Scientist: The target is a DUF3223 domain-containing protein from Corynebacterium, or possibly one domain of it: MTYHVGGIDFPTKKAATEHARSVLYRWPPKLPIHGPDAVFIRDLLTHHPFAEDKIGGGVHTVFIDFGDYGHRHFNVRRVDGTVDNFSIKQCVGALIESEGVA

The starting binder is a nanobody: EVQLVESGGGLVQAGGSLRLSCAASGFTVSRGYMYWYRQAPGKEREWVAAIDLDGNTYYADSVKGRFTISRDNSKNTVYLQMNSLKPEDTAVYYCNVGFEDIDVPGGYYWGQGTQVTVSS

Folding the sequences together gives this model.
Amino acid sequence: MTYHVGGIDFPTKKAATEHARSVLYRWPPKLPIHGPDAVFIRDLLTHHPFAEDKIGGGVHTVFIDFGDYGHRHFNVRRVDGTVDNFSIKQCVGALIESEGVA
Amino acid sequence: EVQLVESGGGLVQAGGSLRLSCAASGFTVSRGYMYWYRQAPGKEREWVAAIDLDGNTYYADSVKGRFTISRDNSKNTVYLQMNSLKPEDTAVYYCNVGFEDIDVPGGYYWGQGTQVTVSS
Repeated sequence: MTYHVGGIDFPTKKAATEHARSVLYRWPPKLPIHGPDAVFIRDLLTHHPFAEDKIGGGVHTVFIDFGDYGHRHFNVRRVDGTVDNFSIKQCVGALIESEGVA
Repeated sequence: EVQLVESGGGLVQAGGSLRLSCAASGFTVSRGYMYWYRQAPGKEREWVAAIDLDGNTYYADSVKGRFTISRDNSKNTVYLQMNSLKPEDTAVYYCNVGFEDIDVPGGYYWGQGTQVTVSS
């Protein structure tokens, strides 16, 4: 019935995408995202089709940086100091409806 | 206990200046990422300025060249100098701290805010 990410229930994937985009513009680039937004983005990352590769040995921080042509992208900084970006579209596209999993 | 107390808000004419203060307790301001946000009536809270652990400063496009964030470690206080104020700067201004040890929810704290009103 809904999509559950980071303690938030979304009625549609579009709603989850809109929330992720609001976070993308709510935080300064290059600095760690904190608080409930960090919880949301960290959990969203776990849904990425290649989440294990993106996370590596563990997530240290999530942050925003600029990609090609100045577009904002989410990034993960791993515990070993390496970074990678990840797509809202790929994460949200992989979401599965919540069916009473607690 | 982490606490942030904003002060320095008030009513000012367009073109004027104000300096906001964020007095911190329970932590040393140089150990946290310090932010200023603002929220106008009926709008979402938006980021304004930030200062990182190394003292680098960051600004939203809407305030670049007009606002300056600074940190005084001896007073454990962060400031926002606001110059050339416009009516659209009217908002409640909030100080915020985030820590790199981000086991949510314990790494993130807000002040109560201070009102800034810019009259035309």

Where do they meet?

Colleague: Mainly along the target stretch from R26 to P36. The binder's Y33, Y35, Y37, W47, Y58, F99 and Y108 gather around it, while its I102 reaches target R42. Numbering is sequential along each chain, with no antibody scheme. Every structure here is computed, and every verdict on binding comes from a predicted interface rather than a measurement.

Scientist: What does Y35F do in the binder's CDR1?

Colleague: Y35 lies against target W27, P28 and H34, and hydrogen-bonds to H34 and the P32 backbone. The edit is predicted to weaken binding greatly, leaving no reliable model of the complex. Phenylalanine lacks only the hydroxyl, so those hydrogen bonds probably anchor the target loop.

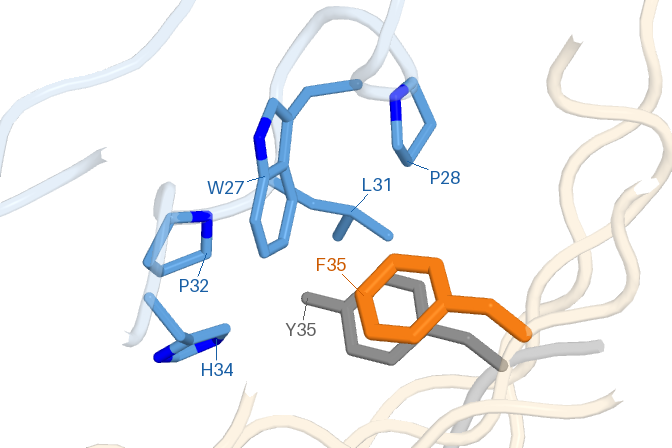
Y35F beside target W27, P28, L31, P32 and H34, with the old side chain gray, the new one orange and target residues blue. Dashes in these pictures mark polar contacts in a single prediction; only those that persist from model to model count as bonds in the text.

Scientist: What about Y35S, with G98M and G107Y in CDR3?

Colleague: Y35 holds that loop, while both glycines just graze target H34. This design badly underperforms the start in silico, and its placement is uncertain. Serine is probably too short to replace tyrosine, but the three effects cannot be separated.

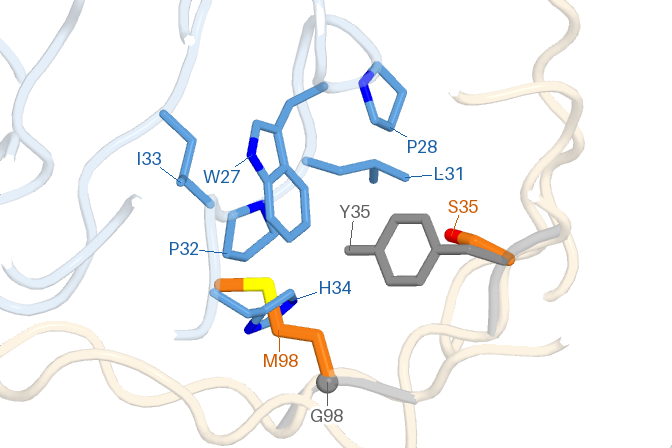
Y35S and G98M overlaid on the earlier pose, near target W27, P28 and L31 through H34.

Scientist: And Y35W, Y58F and I102F together?

Colleague: Besides the Y35 contacts, these involve Y58 on target L31 and I102 on target R42. The combination is predicted to impair binding severely, and no dependable arrangement emerges. Tryptophan may fail to reproduce tyrosine's hydrogen bonds, though either other edit could contribute.

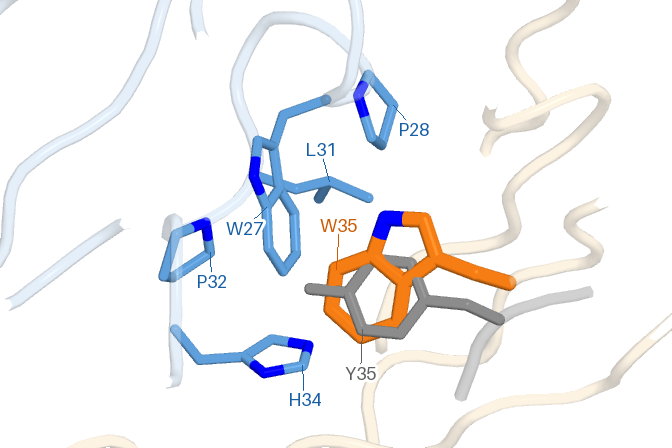
Y35W with target W27, P28, L31, P32 and H34.

Scientist: How does Y58A fare alone?

Colleague: Y58, in CDR2, rests on target L31. Alanine is predicted to be very harmful, so the start remains the best design so far. The binder has no trustworthy placement, perhaps because a methyl group cannot cover the leucine as a ring does.

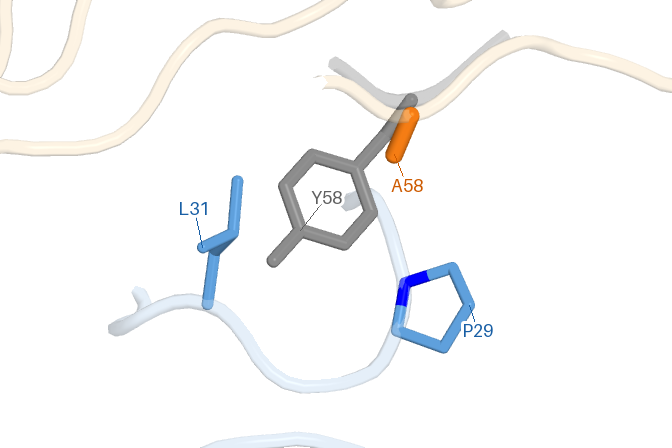
Y58A near target P29 and L31.

Scientist: What happens with G98L?

Colleague: G98 only brushes target H34. Leucine is predicted to weaken binding, and the complex is too uncertain to read contacts from. There may be little room for a side chain, or CDR3 may need glycine's backbone freedom.

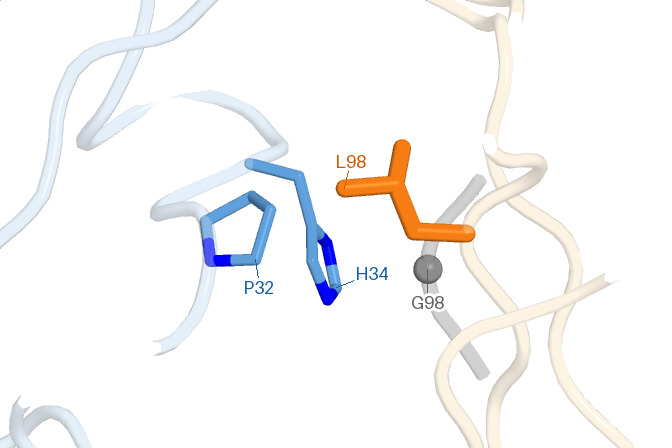
G98L near target P32 and H34.

Scientist: Suppose CDR3 takes I102P, V104P and P105L.

Colleague: I102 leans on target R42, V104 skims target G35 and V39, and P105 has no lasting contact. Together the edits are predicted to improve binding, making this the best design so far. P102 hardly reaches R42, but P104 sits against target A38 and V39 and forms a backbone-to-backbone hydrogen bond with G35. L105 covers target G35, P36 and V39. Relocating the prolines plausibly shapes CDR3 to fit this largely nonpolar patch, though this design isolates no single edit.

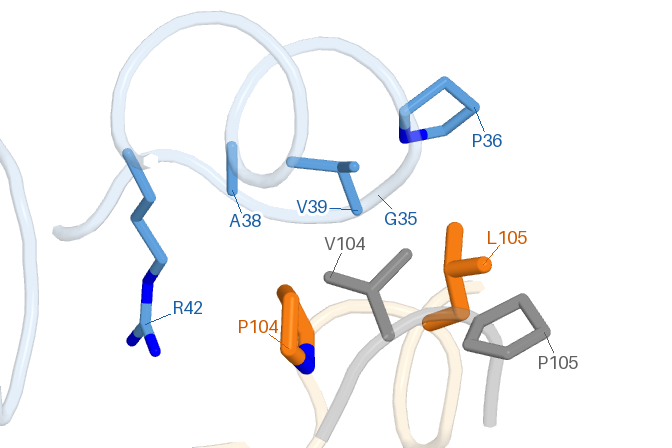
V104P and P105L with target G35, P36, A38, V39 and R42.

Scientist: What does N96L do on that background?

Colleague: N96, at the base of CDR3, makes no consistent target contact. The edit is predicted to strengthen binding greatly and is carried forward. L96 now lies against target W27, where a hydrophobic side chain probably suits the indole ring better than a polar amide. Binder Y108 gives up W27, and binder W47 leaves target P29.

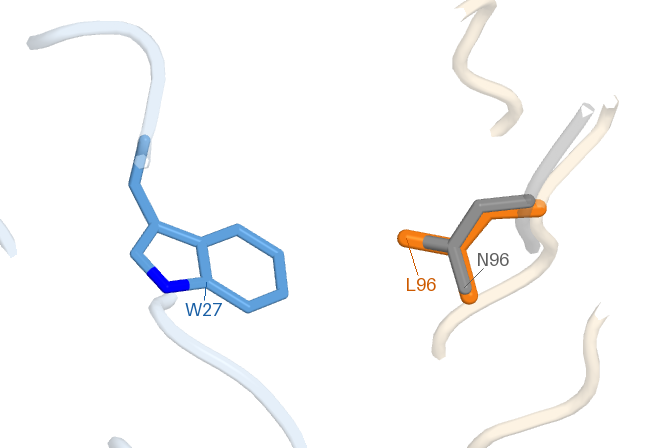
N96L beside target W27.

Scientist: And Y58R?

Colleague: In the best design so far, Y58 touches target K30 and L31. Arginine underperforms by a wide margin in silico. It reaches both residues, but binder Y35 loses its bond to the target P32 backbone, and binder E100 loses packing against target H60 and T61. A positive charge near K30 may be unfavorable. Taken with alanine, this suggests that the position needs a ring.

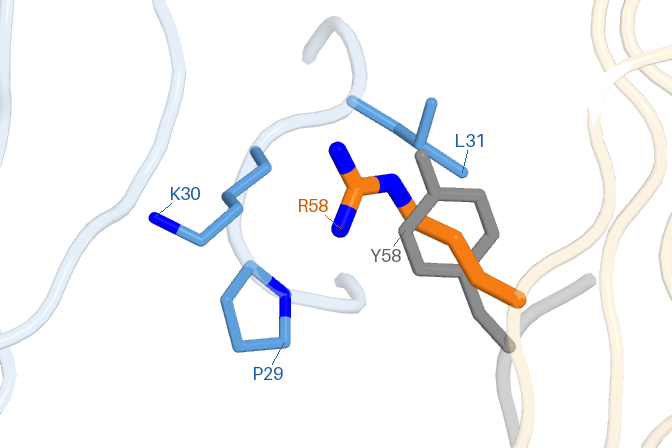
Y58R with target P29, K30 and L31.

Scientist: What if P104V restores the original valine?

Colleague: P104 has its backbone bond to target G35 and here contacts target A38, V39 and R42. The reversion is predicted to impair binding. Valine holds no stable contact, and the neighboring L105 slips off target G35 and P36. Proline stays, and its rigidity probably positions both binder residues.

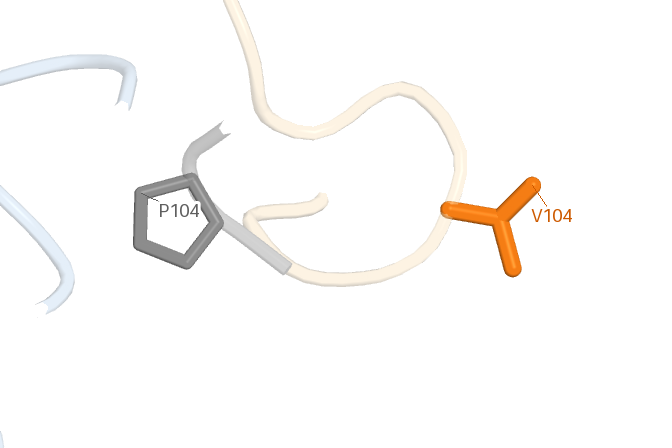
P104V with the old binder overlaid on the new pose, and no target residue near enough to draw.

Scientist: How about F99L in CDR3?

Colleague: By now F99 has only glancing contact with target H34. Leucine is predicted to be helpful and joins the best design so far. It has no persistent contact itself, while binder Y33 gains packing against target H34 and binder E100 loses target T61. Those shifts do not clearly explain the gain.

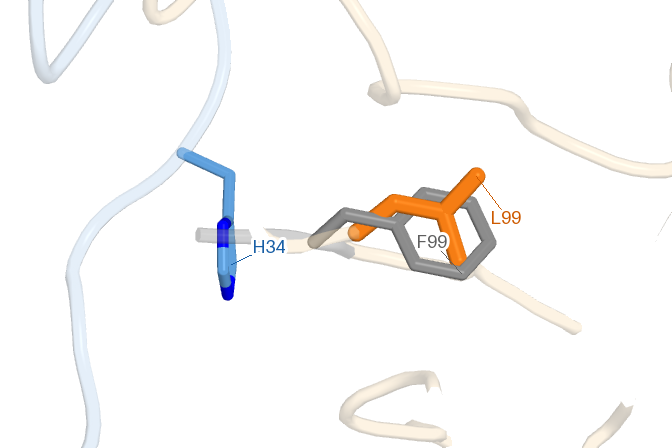
F99L near target H34.

Scientist: What comes of N56S in CDR2?

Colleague: N56 has no regular partner on the target. Serine is predicted to weaken binding, so asparagine stays. Serine finds no partner either. Binder A50 and D52 pick up target P28 and L31, respectively, while binder Y33 and P104 lose target H34 and A38. The effect may be indirect, and its cause is unclear.

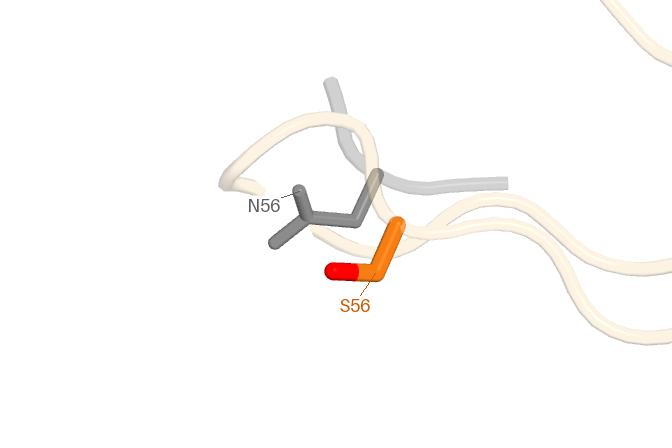
N56S, with no target residue close enough to show.

Scientist: And Y35H?

Colleague: Y35 here nestles against target W27, P28, L31 and H34, with both hydrogen bonds intact. Histidine is predicted to be very harmful, and no convincing complex results. Although aromatic and able to hydrogen-bond, it probably cannot reach as far as the tyrosine hydroxyl.

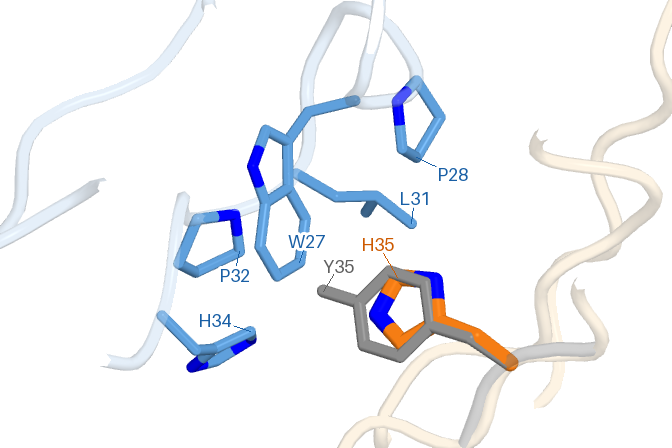
Y35H overlaid on the earlier pose, with target W27, P28, L31, P32 and H34.

Scientist: What does R31N do in CDR1?

Colleague: Binder R31 does not steadily engage the target. The edit is predicted to be harmless but brings no clear gain, so it is not kept. Asparagine also makes no lasting contact, which likely explains the tolerance.

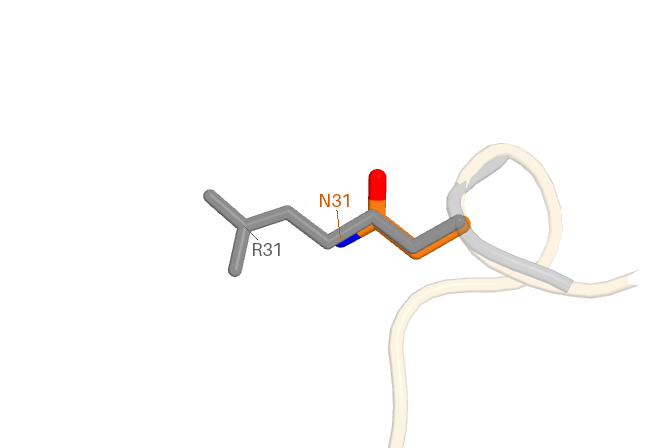
R31N, with no target residue within drawing range.

Scientist: What about E100D, D103R and G106Y in CDR3?

Colleague: E100 hydrogen-bonds to target H60, while D103 and G106 lack stable contacts. This design outperforms the best design so far in silico, and all three edits carry forward. D100 keeps the bond and also presses against H60. Binder P102 gains contact with H60, and its backbone hydrogen-bonds to target R42. R103 and Y106 remain unengaged. The shorter acid may draw the loop closer, but the credit belongs to the set.

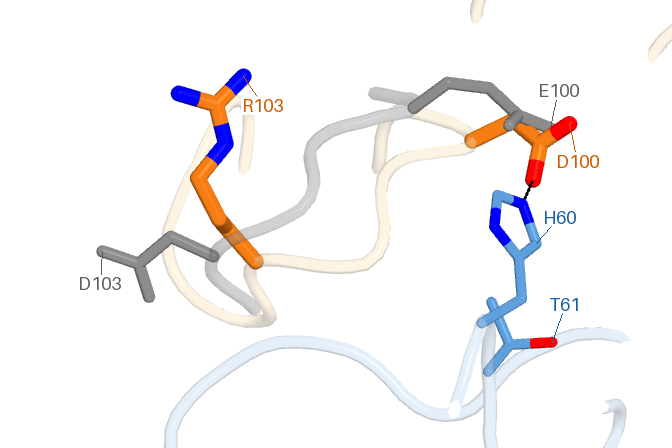
E100D and D103R with target H60 and T61.

Scientist: Suppose L105P brings back the starting proline.

Colleague: L105 covers target G35, P36 and V39. Proline is predicted to weaken binding sharply. It holds none of those contacts, and the binder also loses D100's bond to target H60 and P102's contacts with target R42 and H60. Leucine seems to provide hydrophobic packing while allowing a loop shape that supports its neighbors.

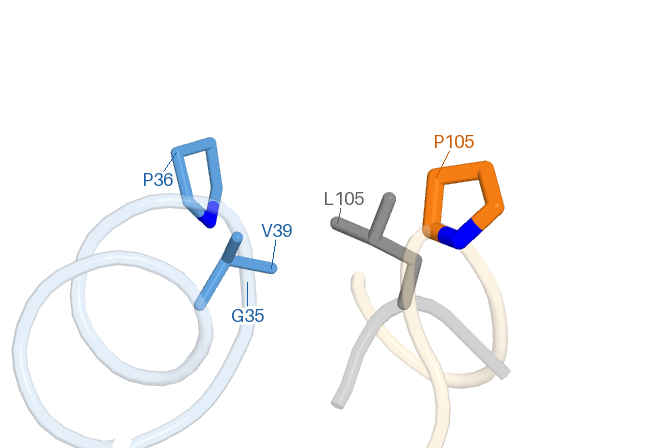
L105P with target G35, P36 and V39.

Scientist: How do G98H, L99H and P104V behave together?

Colleague: G98 and L99 lightly brush target H34, while P104 bonds to target G35 and meets A38, V39 and R42. The design is predicted to impair binding heavily, and its docking is unresolved. That fits the separate results for P104V and for enlarging G98, but the share of L99H is unknown.

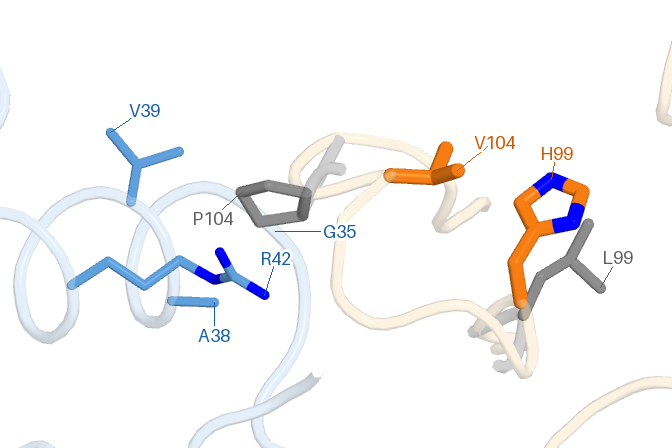
P104V and L99H overlaid on the earlier pose, with target G35, A38, V39 and R42.

Scientist: And L96S?

Colleague: L96 rests against target W27. Serine greatly underperforms in silico. It loses that contact, and binder Y33 loses target H34. Binder Y108 returns to W27 but apparently cannot compensate. As with asparagine, a small polar side chain seems a poor match for the indole.

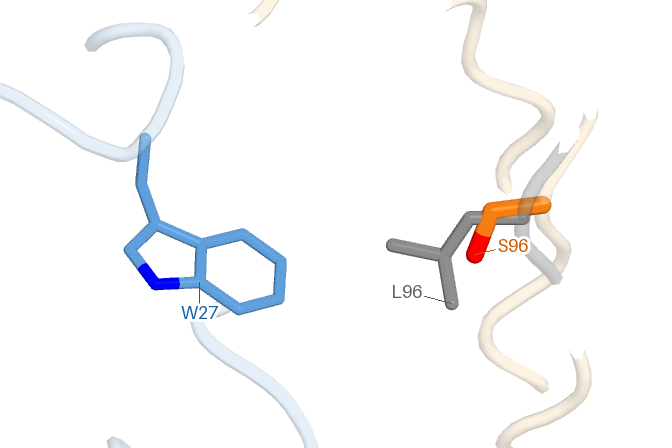
L96S beside target W27.

Scientist: What does Y108F do in CDR3?

Colleague: Y108 lies across target H34, G35 and P36. Predicted binding is essentially unchanged, and tyrosine is retained. Phenylalanine makes the same contacts, suggesting that the ring does the work here, whereas position 35 also needs its hydroxyl.

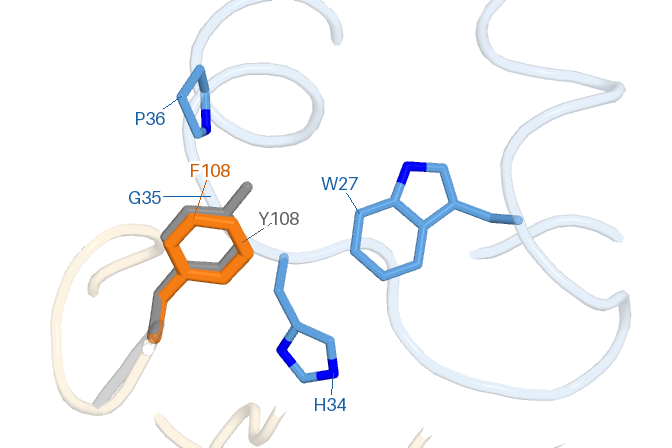
Y108F with target W27, H34, G35 and P36.

Scientist: What happens with Y35V, L96A and Y108S?

Colleague: Y35 grips the target loop, L96 meets target W27, and Y108 spans target H34 to P36. Shrinking all three is predicted to be very harmful. V35 touches target P28 and L31 without the hydrogen bonds, A96 loses its contact, and S108 keeps only H34. Other contacts rearrange, with binder Y37 losing its bond to the target R26 backbone and binder Y58 leaving L31. Removing so much bulk probably lets the binder shift.

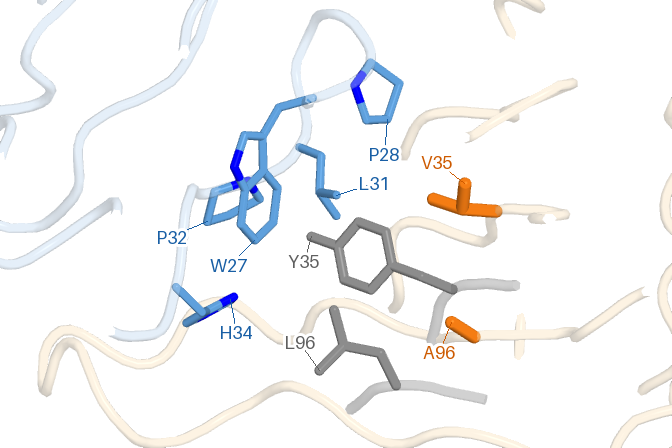
Y35V and L96A with target W27, P28, L31, P32 and H34.

Scientist: Which design is best overall?

Colleague: The one carrying N96L, F99L, E100D, I102P, D103R, V104P, P105L and G106Y, all in CDR3. Its interface is confidently modelled, and it far outperforms the start in silico.

Its sequence is: EVQLVESGGGLVQAGGSLRLSCAASGFTVSRGYMYWYRQAPGKEREWVAAIDLDGNTYYADSVKGRFTISRDNSKNTVYLQMNSLKPEDTAVYYCLVGLDDPRPLYGYYWGQGTQVTVSS

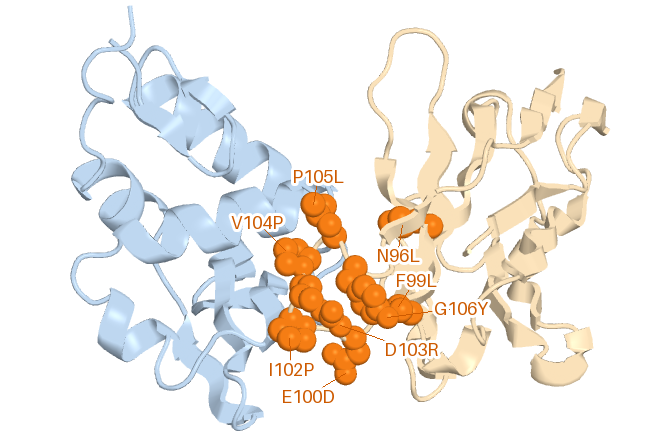
The whole final complex, with the target pale blue, the binder pale orange and side chains that differ from the start as orange spheres.

Scientist: So what does this target want from a binder?

Colleague: Around the target loop from W27 to H34, the predictions favor tyrosine at binder position 35 for packing and hydrogen bonds, an aromatic ring at 58 against target L31, and a hydrophobic leucine at 96 against target W27. Binder Y33, Y37 and W47 add contacts, though no edit tests them.

Along target G35 to R42, they favor a rigid proline at binder position 104, leucine at 105, and either tyrosine or phenylalanine at 108. Binder D100 and P102 extend the interface to target H60, although each is supported only within a group of edits.

The predictions argue against replacing binder Y35, putting alanine or arginine at 58, using small polar residues at 96, enlarging G98, or restoring valine at 104 or proline at 105. They also favor L99 and N56, so even positions with little direct contact deserve care.